# Substitutions in a minibinder against UPF0342 protein TCEL_00292

An arginine with glutamates nearby marks the helical site on UPF0342 protein TCEL_00292, from Clostridiaceae, where this 82-residue minibinder is modelled to sit. All structures and binding effects described here are computed rather than measured.

Target sequence: MNIYDKAHELARLLKNSPEVLEYKKMVEKIKQNEENKKIVEDLRKKELEVYSKQLQGIQVSKEELDAINNLYSIIQFNNDIRQYLEAERRFSILWQDIIKILGDAIEIDFNPNL

Starting binder sequence: NDGRRRWRIPEAFASDILTVLVTRPRSRRLRRKAFAAASAYANSVRKVNDDVVEVPADTLALMISTYEEIQEEEAEAEAAAQ

Predicted starting complex, target first:
């Protein structure tokens, strides 16, 4: 049995999975609405800044945290953004599950930090 | 010390970064680094509740730094294409 044949079968299944198809659909829908696209991009930028600061020991202001909470408040009443984020979450969980299955099977620690 | 400390972050944020790591890198180097970051996350993440996960600080740092490199790669490619 050829490992590469099975890897190609998995790739085909992933390509046609509900998670990948729904994510692709929601990405296209977000791209078509400039206002929603900006909200998603702003959320990503603000969260990245906050968690990067926390890891570096830099203080995060109340205003920075409030800005994130305001974006989540806007998002909860925007079905298109909520659908996009849910599709993204489901895709990420699928990928995590596959990585975990492979990692558990071979029991090798692939920690890239030196 | 902080490298082994676990941080609570929103699952939505972790999911967003992971999705970028999986789908966006173009260069062989970044694809390898992103896969390593995603693997570190998948093997170390703990679910706290429906909305929050815990990850080691060094794993989160690798995810964030790799995400930033991917953004830089995309910006360079867009500038070249104009």
């Amino acid at each position: 049995m050829n490992i590469y044949d099975k890897a190609h079968e998995l790739a085909r299944l992933l390509k046609n999975s509900p998670e990948v198809l729904e994510y692709k659909k929601m990405v296209e829908k977000i791209k078509q609405n400039e206002e929603n696209k900006k909200i998603v991009e702003d959320l990503r930028k603000k969260e990245l800044e906050v968690y990067s600061k926390q890891l570096q020991g830099i203080q995060v202001s109340k205003e920075e945290l409030d800005a994130i909470n305001n974006l989540y408040s806007i998002i909860q009443f925007n079905n298109d953004i909520r659908q996009y984020l849910e599709a993204e979450r489901r895709f990420s969980i699928l990928w995590q599950d596959i990585i975990k299955i492979l990692g558990d099977a071979i029991e090798i620690d692939f920690n890239p930090n030196l | 010390n902080d490298g082994r400390r676990r941080w609570r972050i929103p699952e939505a944020f972790a999911s967003d970064i992971l999705t970028v790591l999986v789908t966006r890198p173009r260069s062989r180097r970044l694809r390898r680094k992103a896969f390593a970051a995603a693997s570190a996350y998948a093997n170390s993440v703990r679910k706290v509740n429906d909305d929050v996960v815990e990850v080691p600080a060094d794993t989160l740092a690798l995810m964030i730094s790799t995400y930033e490199e991917i953004q830089e790669e995309e910006a360079e490619a867009e500038a070249a294409a104009q």

The binder's helix 1 lies across that arginine, R44, and the target's stretch from E88 to Q96. Strand 1 and helix 3 cover target L48, Y51 and L55, while helix 2 meets target Q96 and I99. Each trial is compared with the template, meaning the best design so far.

## Trial 1: D16Y

D16Y, in helix 1, outperforms the starting design in silico and becomes the template. The aspartate forms a salt bridge with target R44 but also sits near the negative charge of target E88. Tyrosine rests against both without carrying a charge, and binder R24 no longer lies close to R44. Relief of like-charge repulsion probably outweighs the lost salt bridge.

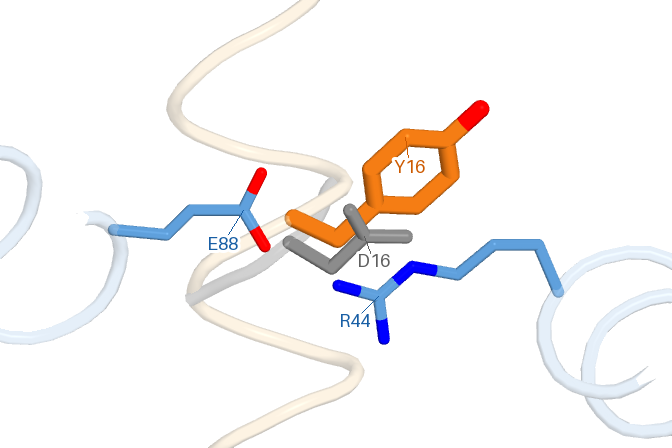
D16Y with target R44 and E88, showing the old side chain in gray, the new one in orange and target residues in blue. Dashes in these pictures mark polar contacts in a single prediction; the text follows the consensus of the predictions, so the two can differ.

## Trial 2: W7V and F13M

Pairing W7V in strand 1 with F13M in helix 1 leaves predicted binding about the same, so neither is kept. Valine loses the tryptophan's contacts with target Q54 and L55, while methionine retains the phenylalanine's with E47, L48 and Y51. Binder I17 gains target L48, and binder I64 loses Y51. The substitutions may be individually neutral or may offset each other.

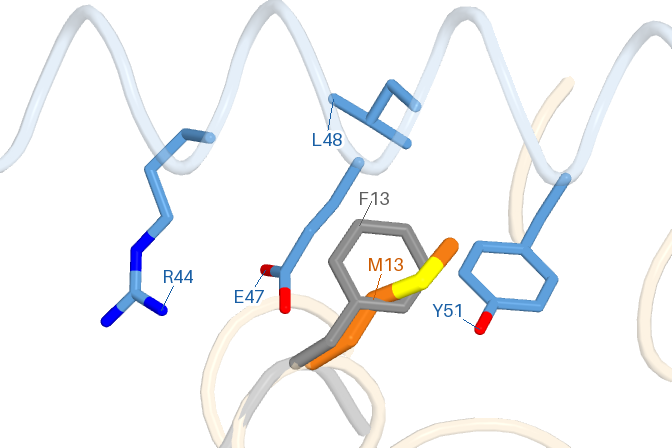
F13M with target R44, E47, L48 and Y51.

## Trial 3: Y16F

Y16F performs on a par with the template in silico, and tyrosine stays. Without its hydroxyl, this helix 1 ring still lies against target R44 but loses E88. Neither the hydroxyl nor that contact with E88 appears essential.

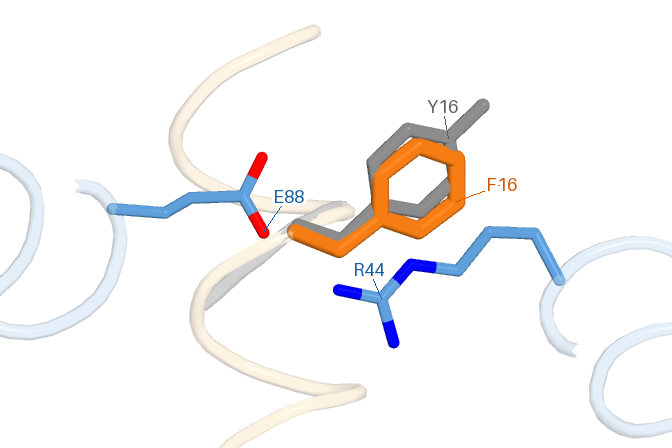
Y16F beside target R44 and E88.

## Trial 4: A36M

In helix 2, A36M brings no predicted gain or loss and is set aside. Alanine makes no consistent contact with the target, and the longer methionine only grazes target F110. The position seems too peripheral for this added hydrophobic surface to matter.

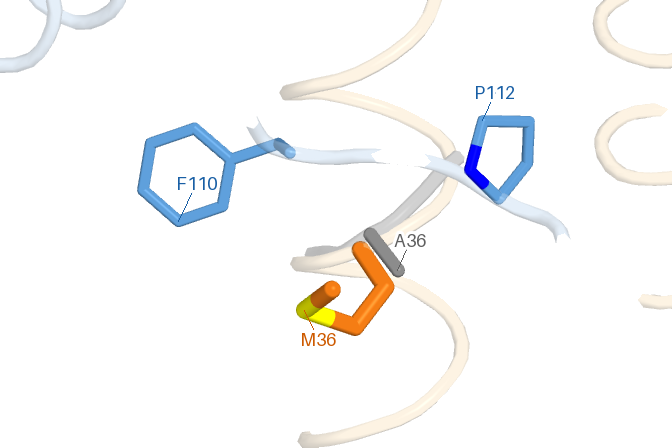
A36M with target F110 and P112.

## Trial 5: Y41K

Predicted binding holds level with Y41K, also in helix 2, and the template is unchanged. Tyrosine only brushes target Q96, whereas lysine forms a hydrogen bond to it. Binder A42 meanwhile loses its contact with Q96, which may cancel any benefit of the new bond.

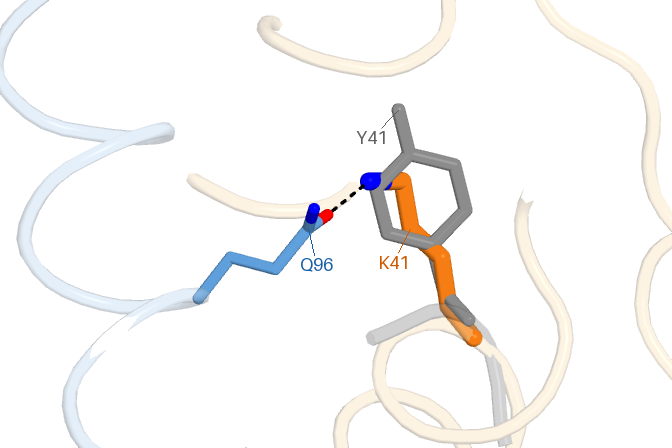
Y41K beside target Q96.

## Trial 6: A12S

A12S, early in helix 1, is predicted to strengthen binding and joins D16Y in the template. Alanine makes only glancing contact with target R44, Y72 and E88. Serine forms hydrogen bonds with R44, including one involving backbone, and settles against Y72. The gain plausibly comes from giving the arginine a polar partner while adding very little bulk.

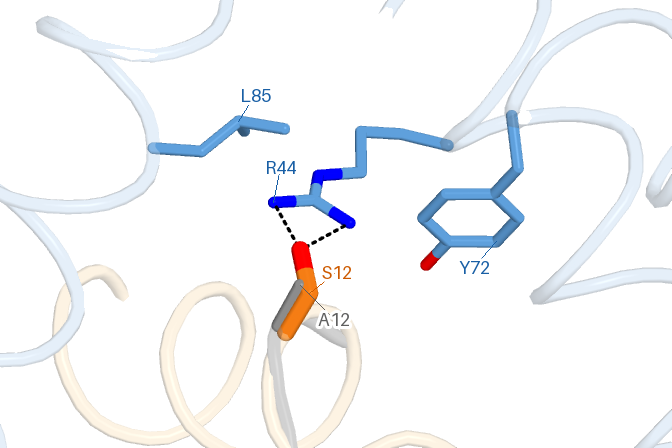
A12S with target R44, Y72 and L85.

## Trial 7: A42G and L60R

The combination of A42G in helix 2 and L60R in helix 3 underperforms in silico and is dropped. Glycine trades alanine's packing against target Q96 and I99 for a backbone hydrogen bond to Q96. Arginine gives up leucine's contact with target L55 and hydrogen bonds to Q54.

Neighbouring contacts shift too: binder W7 loses L55, binder I64 moves from target L48 to L55, and binder F35 and A38 pick up I99 and Q96, respectively. The new hydrogen bonds may be poor compensation for lost nonpolar packing, but the loss cannot be assigned to either substitution alone.

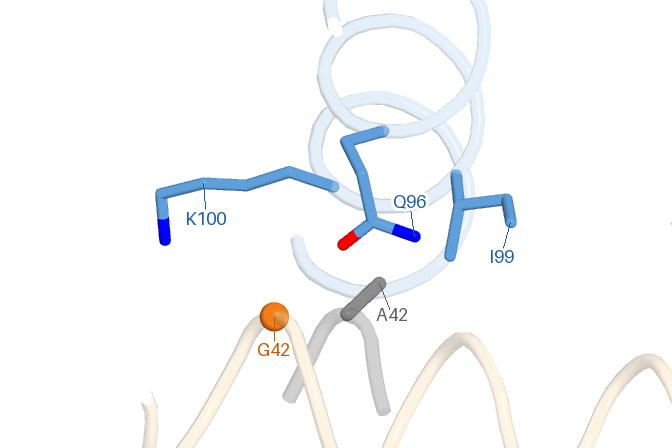
A42G with target Q96, I99 and K100.

## Trial 8: S15Y

Predicted binding is weaker with S15Y in helix 1, so serine remains. Tyrosine lies against target R89, S92 and I93 but gives up the serine's hydrogen bond to S92. Binder E11, Y16 and L18 also lose their respective contacts with target R89, E88 and S92. The ring is probably too large to let the helix sit closely.

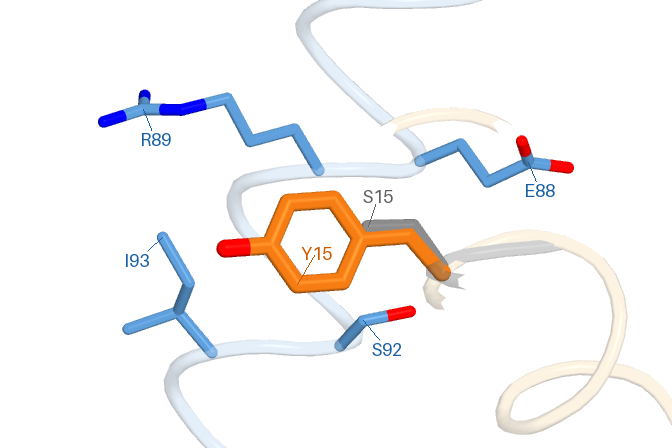
S15Y among target E88, R89, S92 and I93.

## Trial 9: Y16W

Y16W makes no appreciable difference to predicted binding and is not adopted. Tryptophan touches target R44 and E88, as tyrosine does. Together with Y16F, this suggests that an uncharged aromatic side chain suits this helix 1 position and that the exact ring matters little.

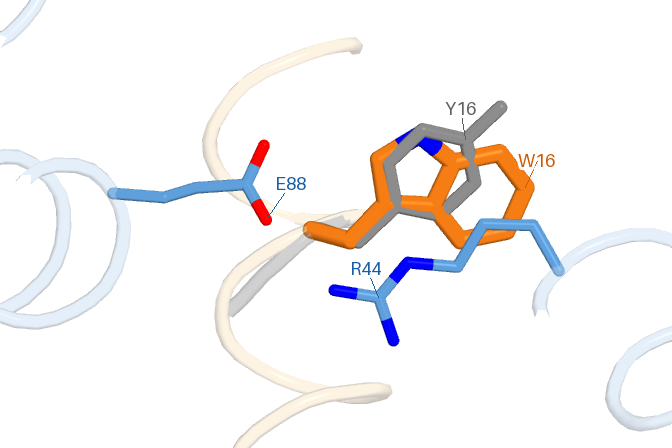
Y16W beside target R44 and E88.

## Trial 10: F13L

F13L, in helix 1, roughly matches the template in silico, and phenylalanine is retained. Leucine keeps target E47 and Y51 but loses L48, which binder Y16 now reaches. Among other shifts, binder S12 exchanges packing against target Y72 for a hydrogen bond, and binder I64 gains target S52. Neighbours appear able to compensate for a smaller hydrophobic residue here.

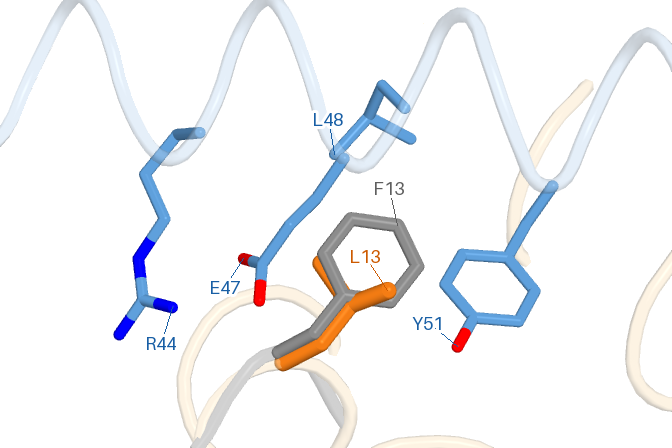
F13L with target R44, E47, L48 and Y51.

## Trial 11: I9V

With I9V in strand 1, predicted binding is essentially unchanged, and the template stands. Both branched side chains rest against target Y51, so isoleucine's extra carbon seems to contribute little.

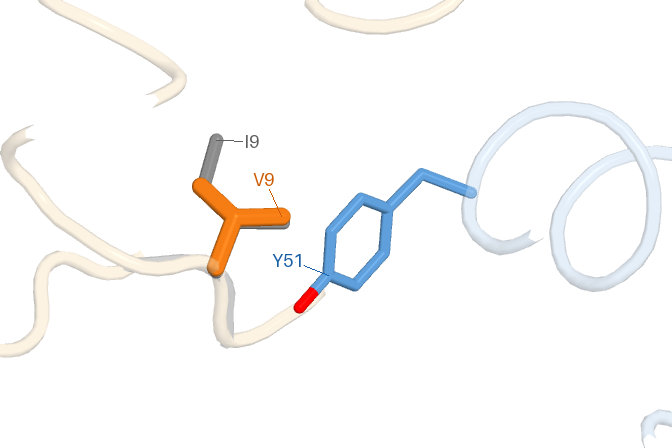
I9V beside target Y51.

## Trial 12: A42L

A42L produces a predicted loss and is discarded. Leucine still meets target Q96 and I99 from helix 2, but contacts along helix 1 disappear. Binder S15 loses its hydrogen bond to target S92, binder L18 also parts from S92, and binder V22 loses target F91. A likely explanation is that the extra bulk shifts the binder on the target helix.

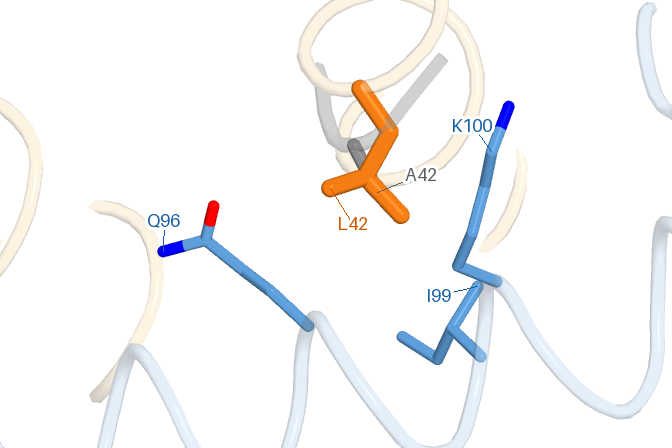
A42L with target Q96, I99 and K100.

## Trial 13: I64N

I64N, in helix 3, is predicted to weaken binding, so isoleucine stays. Isoleucine fits against target L48 and Y51, while asparagine merely skims these residues, S52 and L55. Binder Y41 also loses target Q96. A polar amide is probably a poor match for this largely hydrophobic patch, where it gains no hydrogen bond with the target.

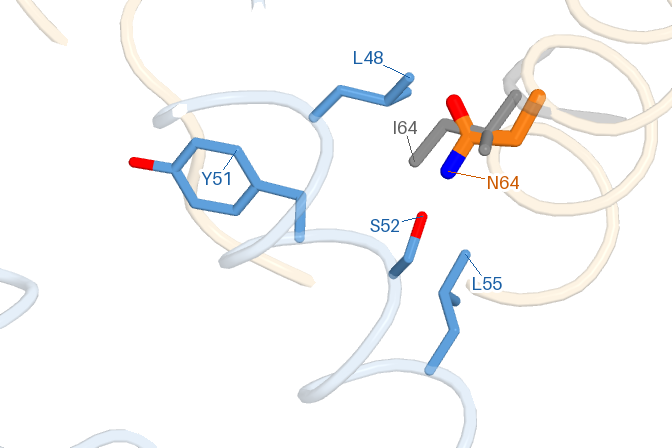
I64N with target L48, Y51, S52 and L55.

## Trial 14: S39F

S39F in helix 2 is neutral in silico and is not carried forward. Serine scarcely reaches target I99, whereas phenylalanine covers I99 and G103. Elsewhere, binder Y41 loses target Q96, and binder K47 is no longer near the like charge of target R89. The contacts do not clearly explain why the added packing brings no benefit.

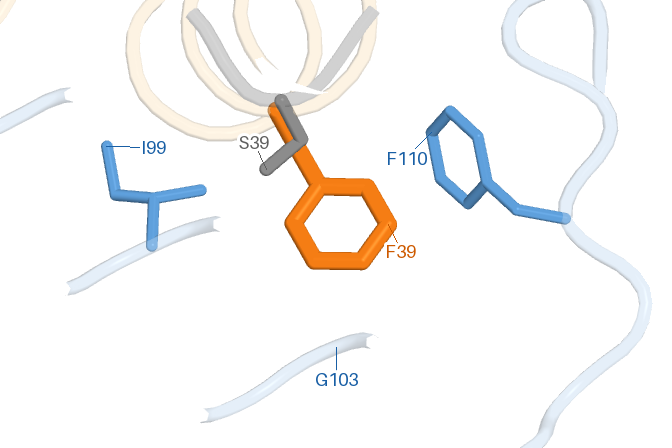
S39F with target I99, G103 and F110.

## Trial 15: S12E

S12E leaves predicted binding about where it is, and the template keeps serine in helix 1. Glutamate replaces the serine's hydrogen bonds to target R44 with a salt bridge, and it both touches and hydrogen bonds to target Y72. It also comes close to target E47, where repulsion may offset these attractions.

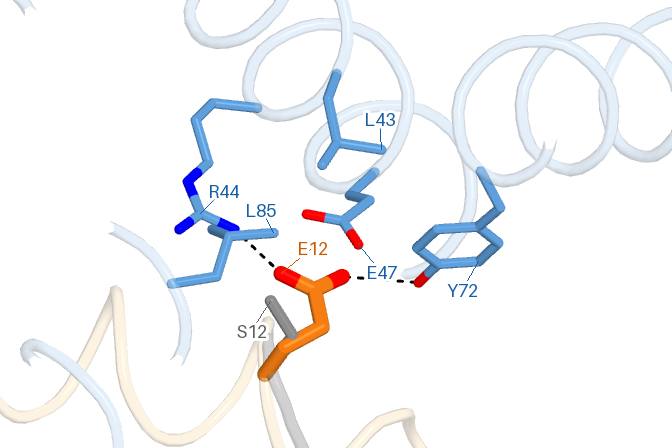
S12E among target L43, R44, E47, Y72 and L85.

## Trial 16: W7I and Y67V

Together, W7I in strand 1 and Y67V in helix 3 give a predicted gain, and both enter the template. Isoleucine keeps the tryptophan's contact with target L55 but not Q54, and valine keeps the tyrosine's with target L48. Binder A61 now reaches L55, and target E88 gains binder T19 while losing Y16. Binder Y41 leaves target Q96, and binder K47 is clear of target R89.

Compact branched side chains may let the binder settle better against the target's leucines, though neither substitution can be credited separately.

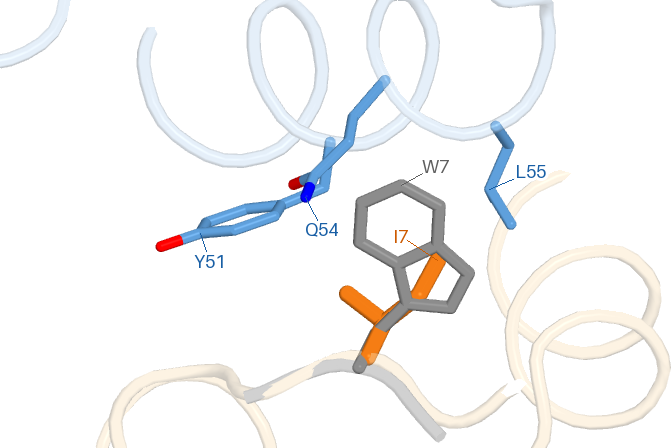
W7I with target Y51, Q54 and L55.

## Trial 17: T19S

T19S, in helix 1, performs much like the new template in silico, so threonine is kept. Threonine nestles against target Y23, E88 and F91. Serine still touches both rings and forms hydrogen bonds to Y23 and E88. Binder S15 gains contact with E88 but loses its bond to target S92, so the changes may balance out.

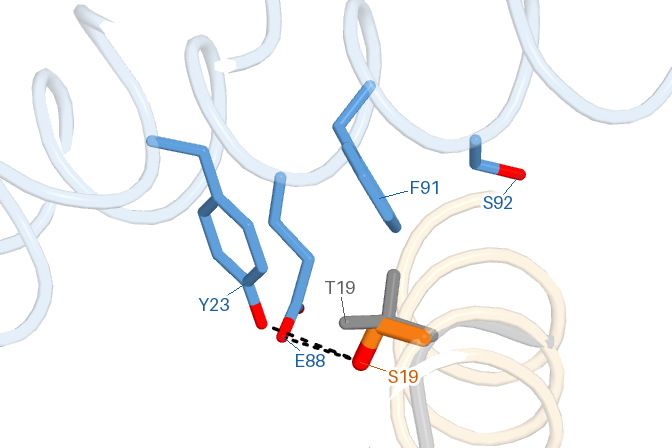
T19S with target Y23, E88, F91 and S92.

## The final design: W7I, A12S, D16Y and Y67V

The best design overall is the template from trial 16, whose predicted binding is far stronger than that of the starting design. Its interface is modelled with confidence.

Final binder sequence: NDGRRRIRIPESFASYILTVLVTRPRSRRLRRKAFAAASAYANSVRKVNDDVVEVPADTLALMISTVEEIQEEEAEAEAAAQ

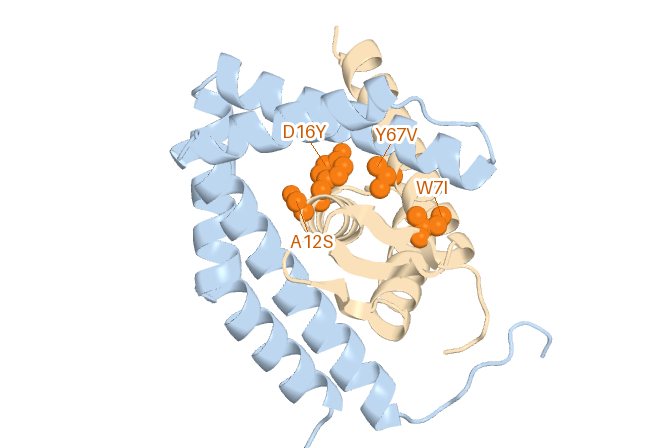
The whole final complex, with the target in pale blue, the binder in pale orange and side chains that differ from the start as orange spheres.

## What this target wants from a binder

Around target R44, the predictions favor a polar partner at binder position 12, with serine and glutamate performing alike, and an uncharged aromatic ring at position 16. Further contacts from helix 1 carry much of the interface: a small S15 bonds to target S92, threonine or serine at 19 meets target Y23, E88 and F91, and binder L18, V22 and T23 cover the target's F91 to Q96 stretch.

Over target L48, Y51 and L55, the predictions favor hydrophobic side chains at binder positions 7, 9, 13, 60, 64 and 67. Positions 9 and 13 tolerate somewhat smaller ones, and isoleucine at 7 with valine at 67 is preferred to the aromatic pair.

The choices to avoid, by these predictions, are aspartate at 16 beside target E88, bulky residues at 15 or 42, asparagine at 64, and glycine at 42 combined with arginine at 60. The extra contacts tried at helix 2 positions 36, 39 and 41 offer no predicted advantage.